The starting design was a 63-residue minibinder modelled against a heterokaryon incompatibility domain-containing protein from leotiomyceta.

Target sequence: MRLINTRTYQLEEFHDEHQVKYAILSHRREDQEVLFKDMATGVDQDHIRNKTGWYKIQKTCEHAEKDGLHYAWVDTCCIDKSSSAELQEAINSMFRWYAKAEVCYAYLSDVSRPVRWFPKIFGLASRMAQDLVNSQWFKRGWTLQELLAPTQVIFFDAD

Starting binder sequence: MIRIRKNPDLTLYVRLTNPKDENDYVAVTVPVDDEDGSGFTAEAYAHALRVAMREFYKKYASQ

In silico complex, binder last:
């Protein structure tokens, strides 16, 4: 299992999910995600830091540090998809990795952002509740298990 | 910020927090219906969110 060090942004390897406490990101995969090769070559480069997906990595690590966690898992950069063995391990293990994580951060990329926090938070909670009842959760690009498997989930957006 | 946490006592904790002031929040703890063994379902999460929204409206709509 490979994780991001939340302070250095370097990848570190662990035997399994039981060896370490970590946060996990739930997100819809989009264009310009930060990939395994970007993390391996170093994230100090402008073309990597200018990717729209960089914000999700940065905020995930910031939230993890505030929660006292020094490692985070993000599927787009923690899996070397050029390795068939690693990809198969990740596919077989992903539910356990979400369930074992100390916290899941769920990034909401399609949320309207009002200026005031009261209408923003109320609107977000309302849309989430509606999507759960109407079986629309899959349109967010997440499986329902990413919501229900973790002990706790924290939803955040581009703010 | 929205936090949802499963508790061992079969309740859901929901917290709606002002991102600019962590002391400015609403939180509820909502029992989960487990009579048929369903437990922590999507419907339970939606219900807990609606309870939190109701308390949130009460607090801020009257100000």
């Amino acid at each position: 299992m490979r994780l991001i060090n939340t302070r250095t942004y370097q990848l570190e390897e662990f035997h399994d999910e039981h060896q370490v406490k970590y946060a996990i990101l739930s997100h819809r995969r989009e264009d310009q995600e930060v990939l395994f090769k970007d993390m391996a070559t170093g994230v100090d480069q402008d073309h990597i830091r200018n990717k729209t997906g960089w914000y999700k990595i940065q905020k995930t690590c910031e939230h993890a540090e505030k929660d006292g966690l020094h490692y985070a898992w993000v599927d787009t950069c923690c899996i070397d998809k050029s390795s068939s063995a690693e990809l198969q391990e990740a596919i077989n293990s992903m539910f356990r990795w979400y369930a074992k994580a100390e916290v899941c951060y769920a990034y909401l990329s399609d949320v309207s952002r009002p200026v005031r926090w009261f209408p923003k938070i109320f609107g977000l909670a309302s849309r989430m509740a509606q999507d759960l009842v109407n079986s629309q959760w899959f349109k967010r690009g997440w499986t329902l298990q990413e919501l229900l498997a973790p002990t706790q989930v924290i939803f955040f957006d581009a703010d | 910020m929205i936090r949802i946490r499963k508790n061992p006592d079969l309740t859901l904790y929901v917290r709606l927090t002002n991102p600019k002031d962590e002391n400015d929040y609403v939180a509820v703890t909502v029992p989960v219906d487990d009579e048929d063994g369903s437990g922590f379902t999507a419907e339970a999460y939606a219900h807990a969110l609606r309870v939190a929204m109701r308390e949130f409206y009460k607090k801020y709509a009257s100000q």

The binder's first strand ran alongside a target strand, with Ile2, Ile4 and Lys6 making backbone hydrogen bonds to the target's Phe155, Val153 and Thr151. Its helix, from Ala42 to Tyr60, lay across a largely hydrophobic target surface stretching from Leu144 and Leu148 to Trp117 and Phe118. All structures and statements about binding here come from computation, and none from experiment. Each mutant carried replacements in the binder and was compared with the baseline, the best design up to that point.

The first mutant, Arg3→Phe with Phe40→Gly, ranked far lower than the starting design. Arg3 had hydrogen-bonded to the target's Gln152 and rested against Ile154, while Phe40 only grazed target Leu148. Phenylalanine cannot make that side-chain bond, and glycine may have loosened its loop, but the mutant could not be placed reliably and the cause stayed open.

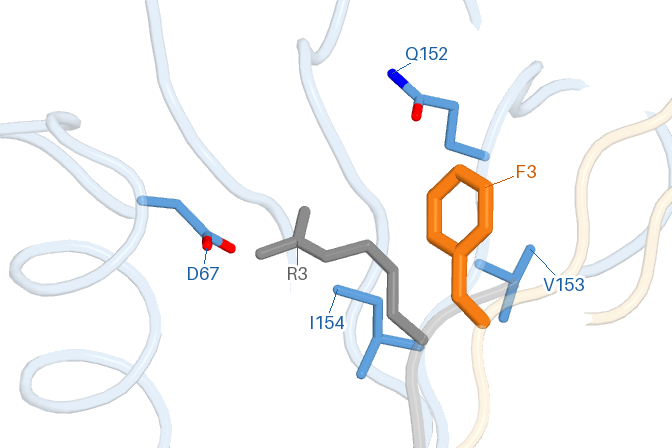
Arg3→Phe near target Gln152, Val153 and Ile154, with the old side chain gray, the new one orange and target residues blue. Throughout, dashed lines are the polar contacts of just the one model drawn; only those that persist from model to model count as bonds in the text.

Arg3→Lys, Pro19→His and Tyr60→Lys were together predicted to be tolerated, with no real gain. Lys3 preserved the arginine's contacts. The binder shifted, and His19 formed a backbone hydrogen bond with target Ile121, whereas the proline had touched Trp117. Lys60 lost the tyrosine's hold on target Trp117 and Phe118, so gains and losses may have cancelled.

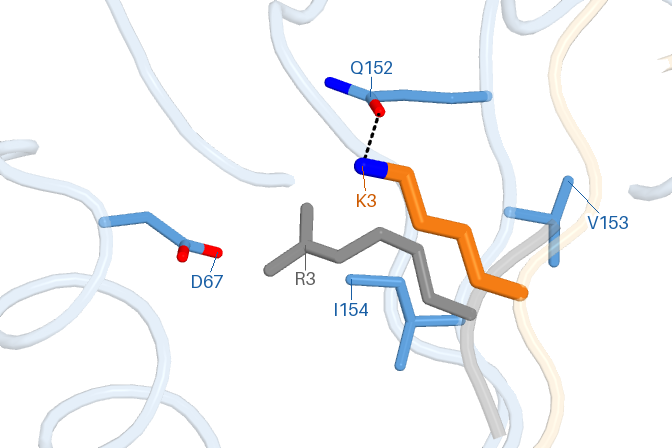
Arg3→Lys beside the target's Gln152, Val153 and Ile154.

With Arg5→Ser and Ala61→Ile, predicted affinity decreased. Arg5 had lain against target Gln152, and Ala61 had only brushed Phe118. Serine may have been too short to keep the former contact, but no dependable structure emerged to separate the two effects.

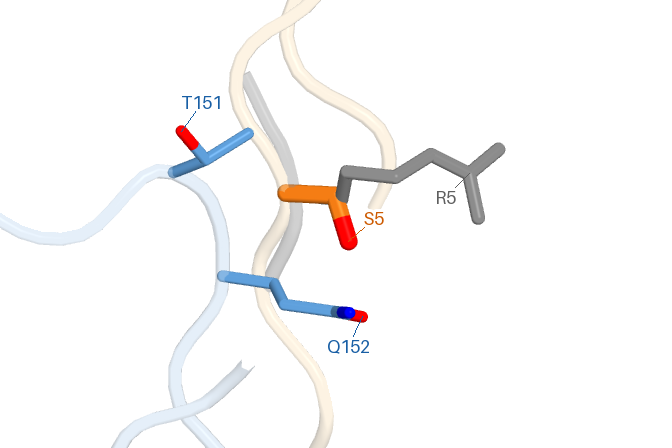
Arg5→Ser with target Thr151 and Gln152.

The mutant combining Ile2→Gln, Arg3→Gln and Tyr60→His was predicted to bind much more weakly. Ile2 had nestled against the target's Leu124, Ala125 and Phe155, a greasy setting that would offer little to a polar amide. That was a plausible cause, although the binding mode was uncertain and the contacts of Arg3 and Tyr60 were also at stake.

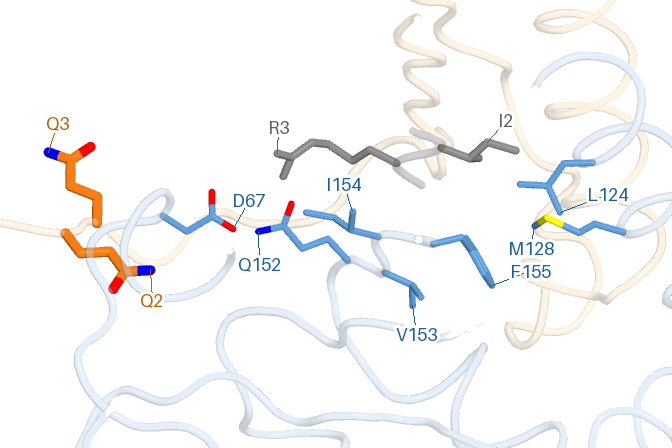
Ile2→Gln and Arg3→Gln laid onto the earlier design's pose, near target Leu124, Met128, Gln152 and Phe155.

Met53→Glu, Phe56→Leu and Ala61→Leu left the ranking about the same. Glu53 gave up the methionine's contact with target Ala125 but stayed against Phe122 and added a hydrogen bond to Ser126. Leu56 touched the target's Trp117, Phe118, Ile121 and Phe122, just as phenylalanine had, and Leu61 reached Phe118 and Phe122. The new contacts brought no net benefit, and the baseline stood.

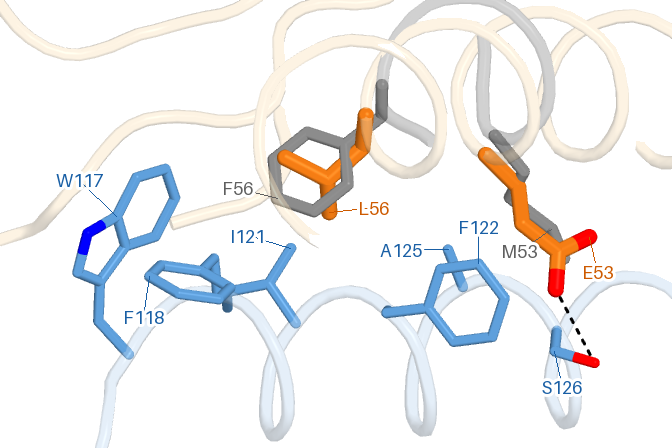
Phe56→Leu and Met53→Glu among target Trp117, Phe118, Ile121, Phe122 and Ser126.

Ile2→Thr alone made the modelled interaction much weaker, leaving no trustworthy placement. Threonine is branched like isoleucine and suits a strand, but it is smaller and carries a hydroxyl. The hydrophobic site formed by target Leu124, Ala125 and Phe155 therefore seemed to need the isoleucine side chain as well as the backbone pairing.

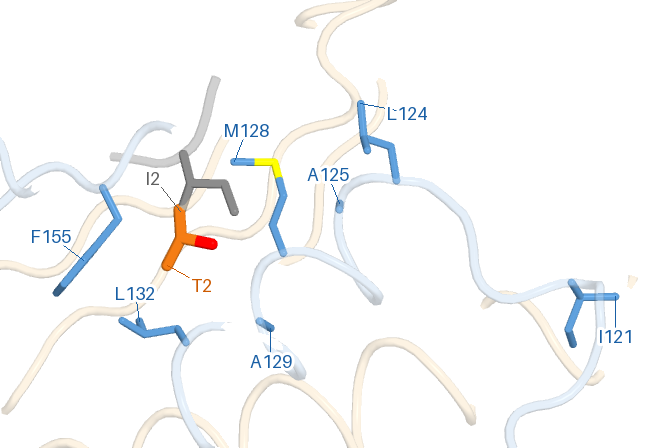
Ile2→Thr facing the target's Leu124, Ala125, Met128 and Phe155.

A mutant bearing Arg3→Ser, Arg5→Gln and Arg50→Leu ranked lower. The strand arginines had contacted target Gln152, while Arg50 had only skimmed Ala129 and Val133. With three arginines gone at once and no reliable model of the complex, the loss could not be assigned to any one.

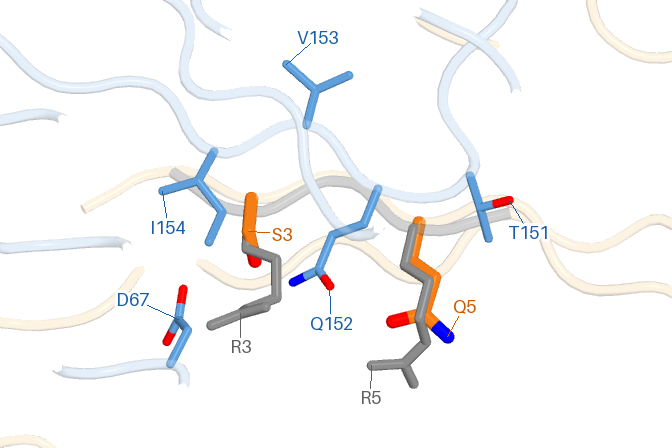
Arg3→Ser and Arg5→Gln along target Thr151 to Ile154.

Met53→Thr increased predicted affinity greatly and became the baseline. Methionine had spread over the target's Phe122, Ala125 and Ser126, whereas threonine touched only Phe122, and the binder's Arg50 now settled against target Ala129. A shorter side chain may have let the two helices seat more comfortably, something the longer glutamate would not have offered.

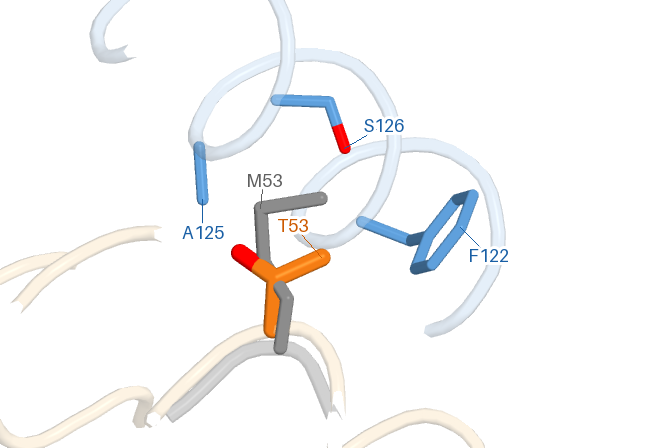
Met53→Thr opposite target Phe122, Ala125 and Ser126.

Arg3→Asp was predicted to be tolerated, ranking level with the baseline, and was not kept. Aspartate still hydrogen-bonded to target Gln152 and leaned on Ile154. Because a glutamine amide can both donate and accept hydrogen bonds, it can partner either residue, and positive charge appeared unnecessary here.

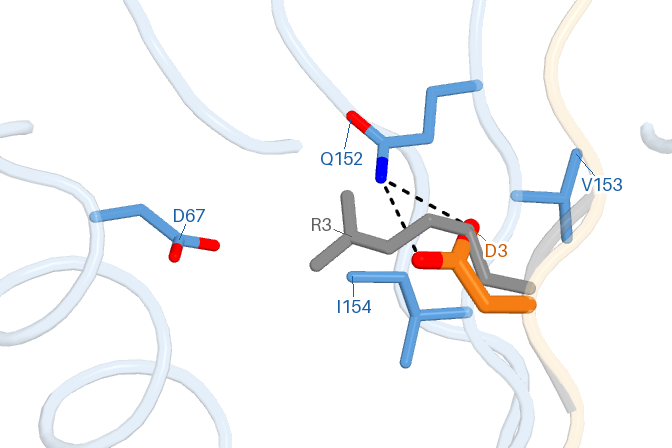
Arg3→Asp next to the target's Gln152, Val153 and Ile154.

Together, Ile2→Val, Phe56→Leu and Tyr60→Met were predicted to be severely damaging. Val2 kept its backbone bond to target Phe155 but no longer reached Ala125. Leu56 lacked the phenylalanine's contact with target Ile121, and Met60 held Phe118 while losing Trp117. Packing thinned in both strand and helix, though leucine at 56 had earlier appeared in a tolerated mutant, making the other two replacements likelier suspects.

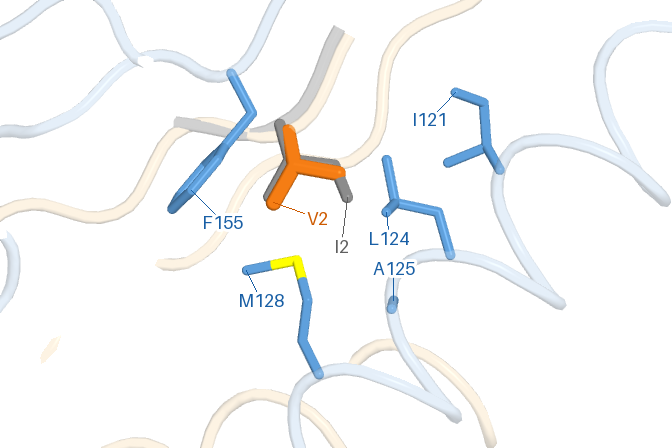
Ile2→Val with target Ile121, Leu124, Ala125 and Phe155.

For Ile2→Tyr, Arg3→Phe and Arg50→Phe, the ranking fell far below the baseline. The rings replaced a snug isoleucine, a hydrogen-bond partner for target Gln152, and an arginine lying on target Ala129 and Val133. Crowding was possible, but the prediction gave no clear arrangement in which to check it.

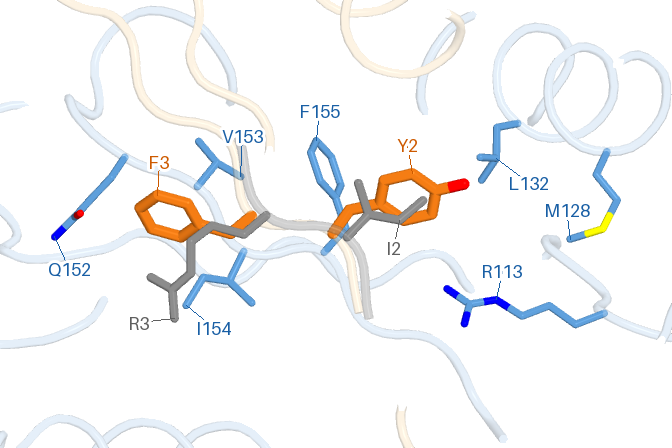
Ile2→Tyr and Arg3→Phe near the target's Met128, Leu132, Gln152 and Phe155.

With Ala42→Pro and Leu49→Phe, the modelled interaction got stronger, and both entered the baseline. Pro42 sat at the start of the helix, where proline is readily accommodated, and added target Leu148 to the alanine's contact with Leu144. Phe49 kept the leucine's contacts with target Met128 and Ala129 and extended to Leu132 and Phe155. Either replacement could have helped by filling hydrophobic space.

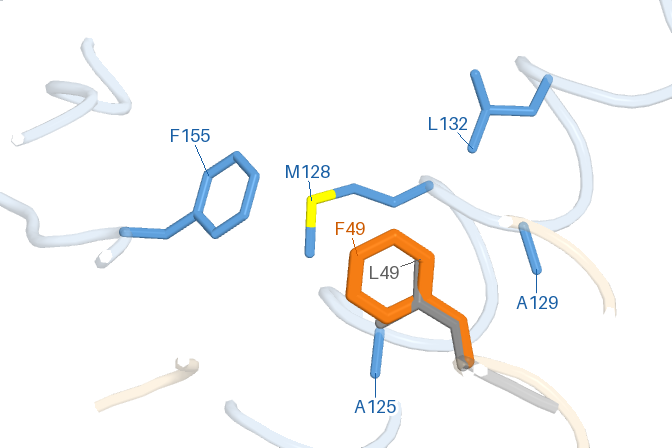
Leu49→Phe amid target Met128, Ala129, Leu132 and Phe155.

The combination of Pro8→Lys, Asp24→Tyr and Phe56→Leu was predicted to bind more tightly, and all three were carried forward. Position 8 made no lasting target contact before or after. Tyr24 lay against target Trp117, as aspartate had, and Leu56 retained the phenylalanine's partners. A ring may suit tryptophan better than a carboxylate does, but the contacts themselves did not explain the gain.

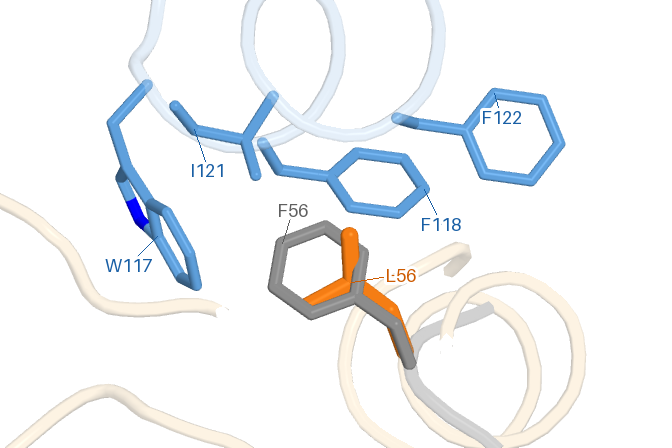
Phe56→Leu against the target's Trp117, Phe118, Ile121 and Phe122.

Predicted affinity dropped sharply with Arg5→Ser and Phe49→His. Arg5 had rested on target Thr151 and Gln152, and Phe49 on Met128, Leu132 and Phe155. One replacement shortened a strand side chain and the other put polarity into a hydrophobic site, and the mutant found no convincing position on the target.

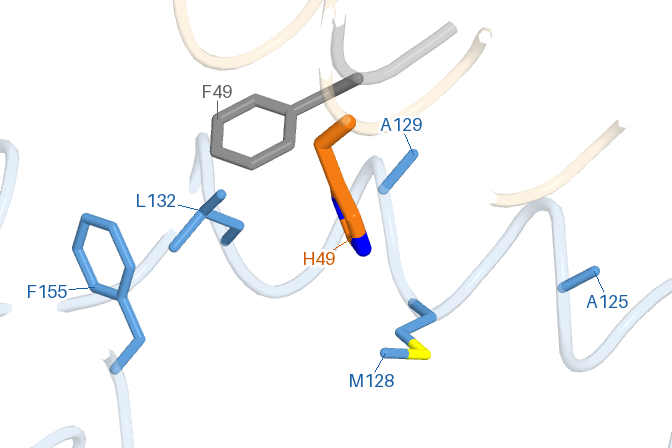
Phe49→His surrounded by target Met128, Ala129, Leu132 and Phe155.

Tyr45→Ile ranked lower than the baseline. Tyrosine had covered the target's Leu147 and Leu148, while isoleucine kept Leu147 and traded Leu148 for Leu132. Other contacts rearranged too, with binder Ile2 leaving target Met128 and binder Leu56 leaving Ile121. The broad ring probably fitted this surface better than a compact, branched side chain.

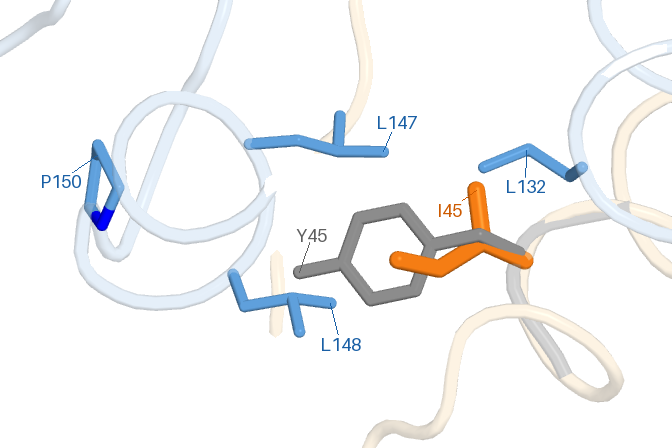
Tyr45→Ile near target Leu132, Leu147, Leu148 and Pro150.

On its own, Phe49→His was predicted to be highly damaging, again without a credible bound structure. It was thus sufficient for a large loss even with Arg5 intact. Histidine is also a flat ring, but burying its polar nitrogens among target Met128, Leu132 and Phe155 was probably costly.

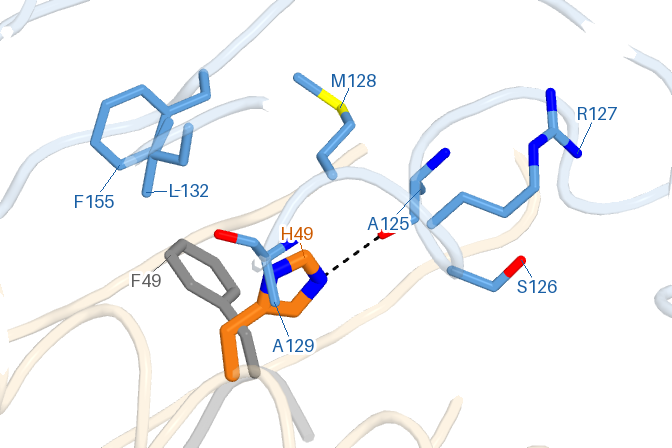
Phe49→His beside the target's Ala125, Met128, Leu132 and Phe155.

The modelled interaction got weaker with Leu16→Met, Phe49→Leu and Gln63→Arg. Met16 kept target Ala125 but lost Ile121, and Arg63 lacked the hydrogen bond that the glutamine's backbone had made to target Arg116. Leu49 touched target Met128 and Ala129 but fell short of Leu132 and Phe155. This was consistent with a preference for phenylalanine at 49, without isolating it.

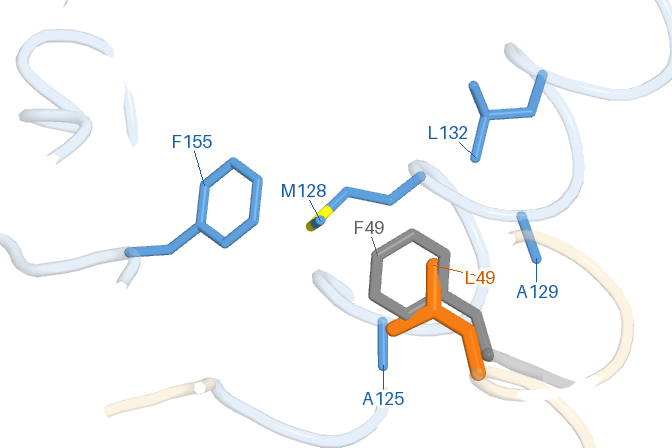
Phe49→Leu with target Met128, Ala129, Leu132 and Phe155.

The reversion Thr53→Met was predicted to bind far more weakly. Threonine had sat against target Phe122 and Ala125, whereas methionine left Phe122 and lay across Ala125, Ser126 and Ala129. Farther along the binder's helix, Leu56, Tyr57 and Tyr60 lost contact with target Ile121, Phe122 and Trp117, respectively. The longer side chain seemed to prop this end of the helix away from the target.

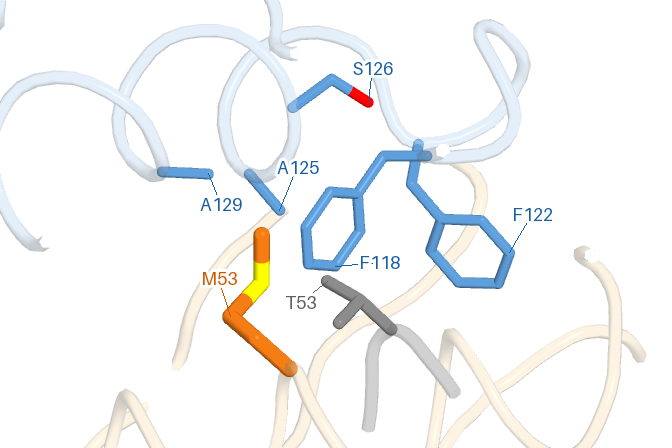
Thr53→Met facing the target's Phe122, Ala125, Ser126 and Ala129.

The best design overall carried Pro8→Lys, Asp24→Tyr, Ala42→Pro, Leu49→Phe, Met53→Thr and Phe56→Leu. It ranked far higher than the start, and its interface was predicted with confidence.

Final binder sequence: MIRIRKNKDLTLYVRLTNPKDENYYVAVTVPVDDEDGSGFTPEAYAHAFRVATRELYKKYASQ

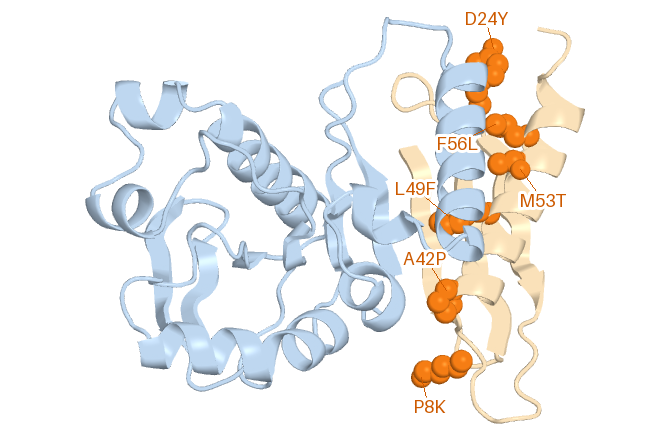
The whole final complex, with the target pale blue, the binder pale orange and side chains that differ from the start as orange spheres.

Against this target, the predictions favored a strand paired with target Thr151 to Phe155 and a closely seated helix beside it. On the binder's strand, they favored isoleucine at position 2, since every mutant that changed it ranked far lower, although only threonine was tested alone. Position 3 accepted either charge while hydrogen-bonding to target Gln152, and arginine remained the safer choice at 5, where replacements were tested only in combination.

On the binder's helix, the predictions favored tyrosine at 45 over target Leu147 and Leu148, a large nonpolar ring at 49 against Met128, Leu132 and Phe155, and a short threonine at 53 beside Phe122. Leu56 and Tyr60 covered the target's aromatic patch around Trp117 and Phe118, while Pro42 and Tyr24 earned support only as parts of combinations. The clearest things to avoid were polar side chains at 2 and 49, isoleucine in place of the ring at 45, and a long methionine at 53, which touched more of the target itself yet lowered predicted affinity.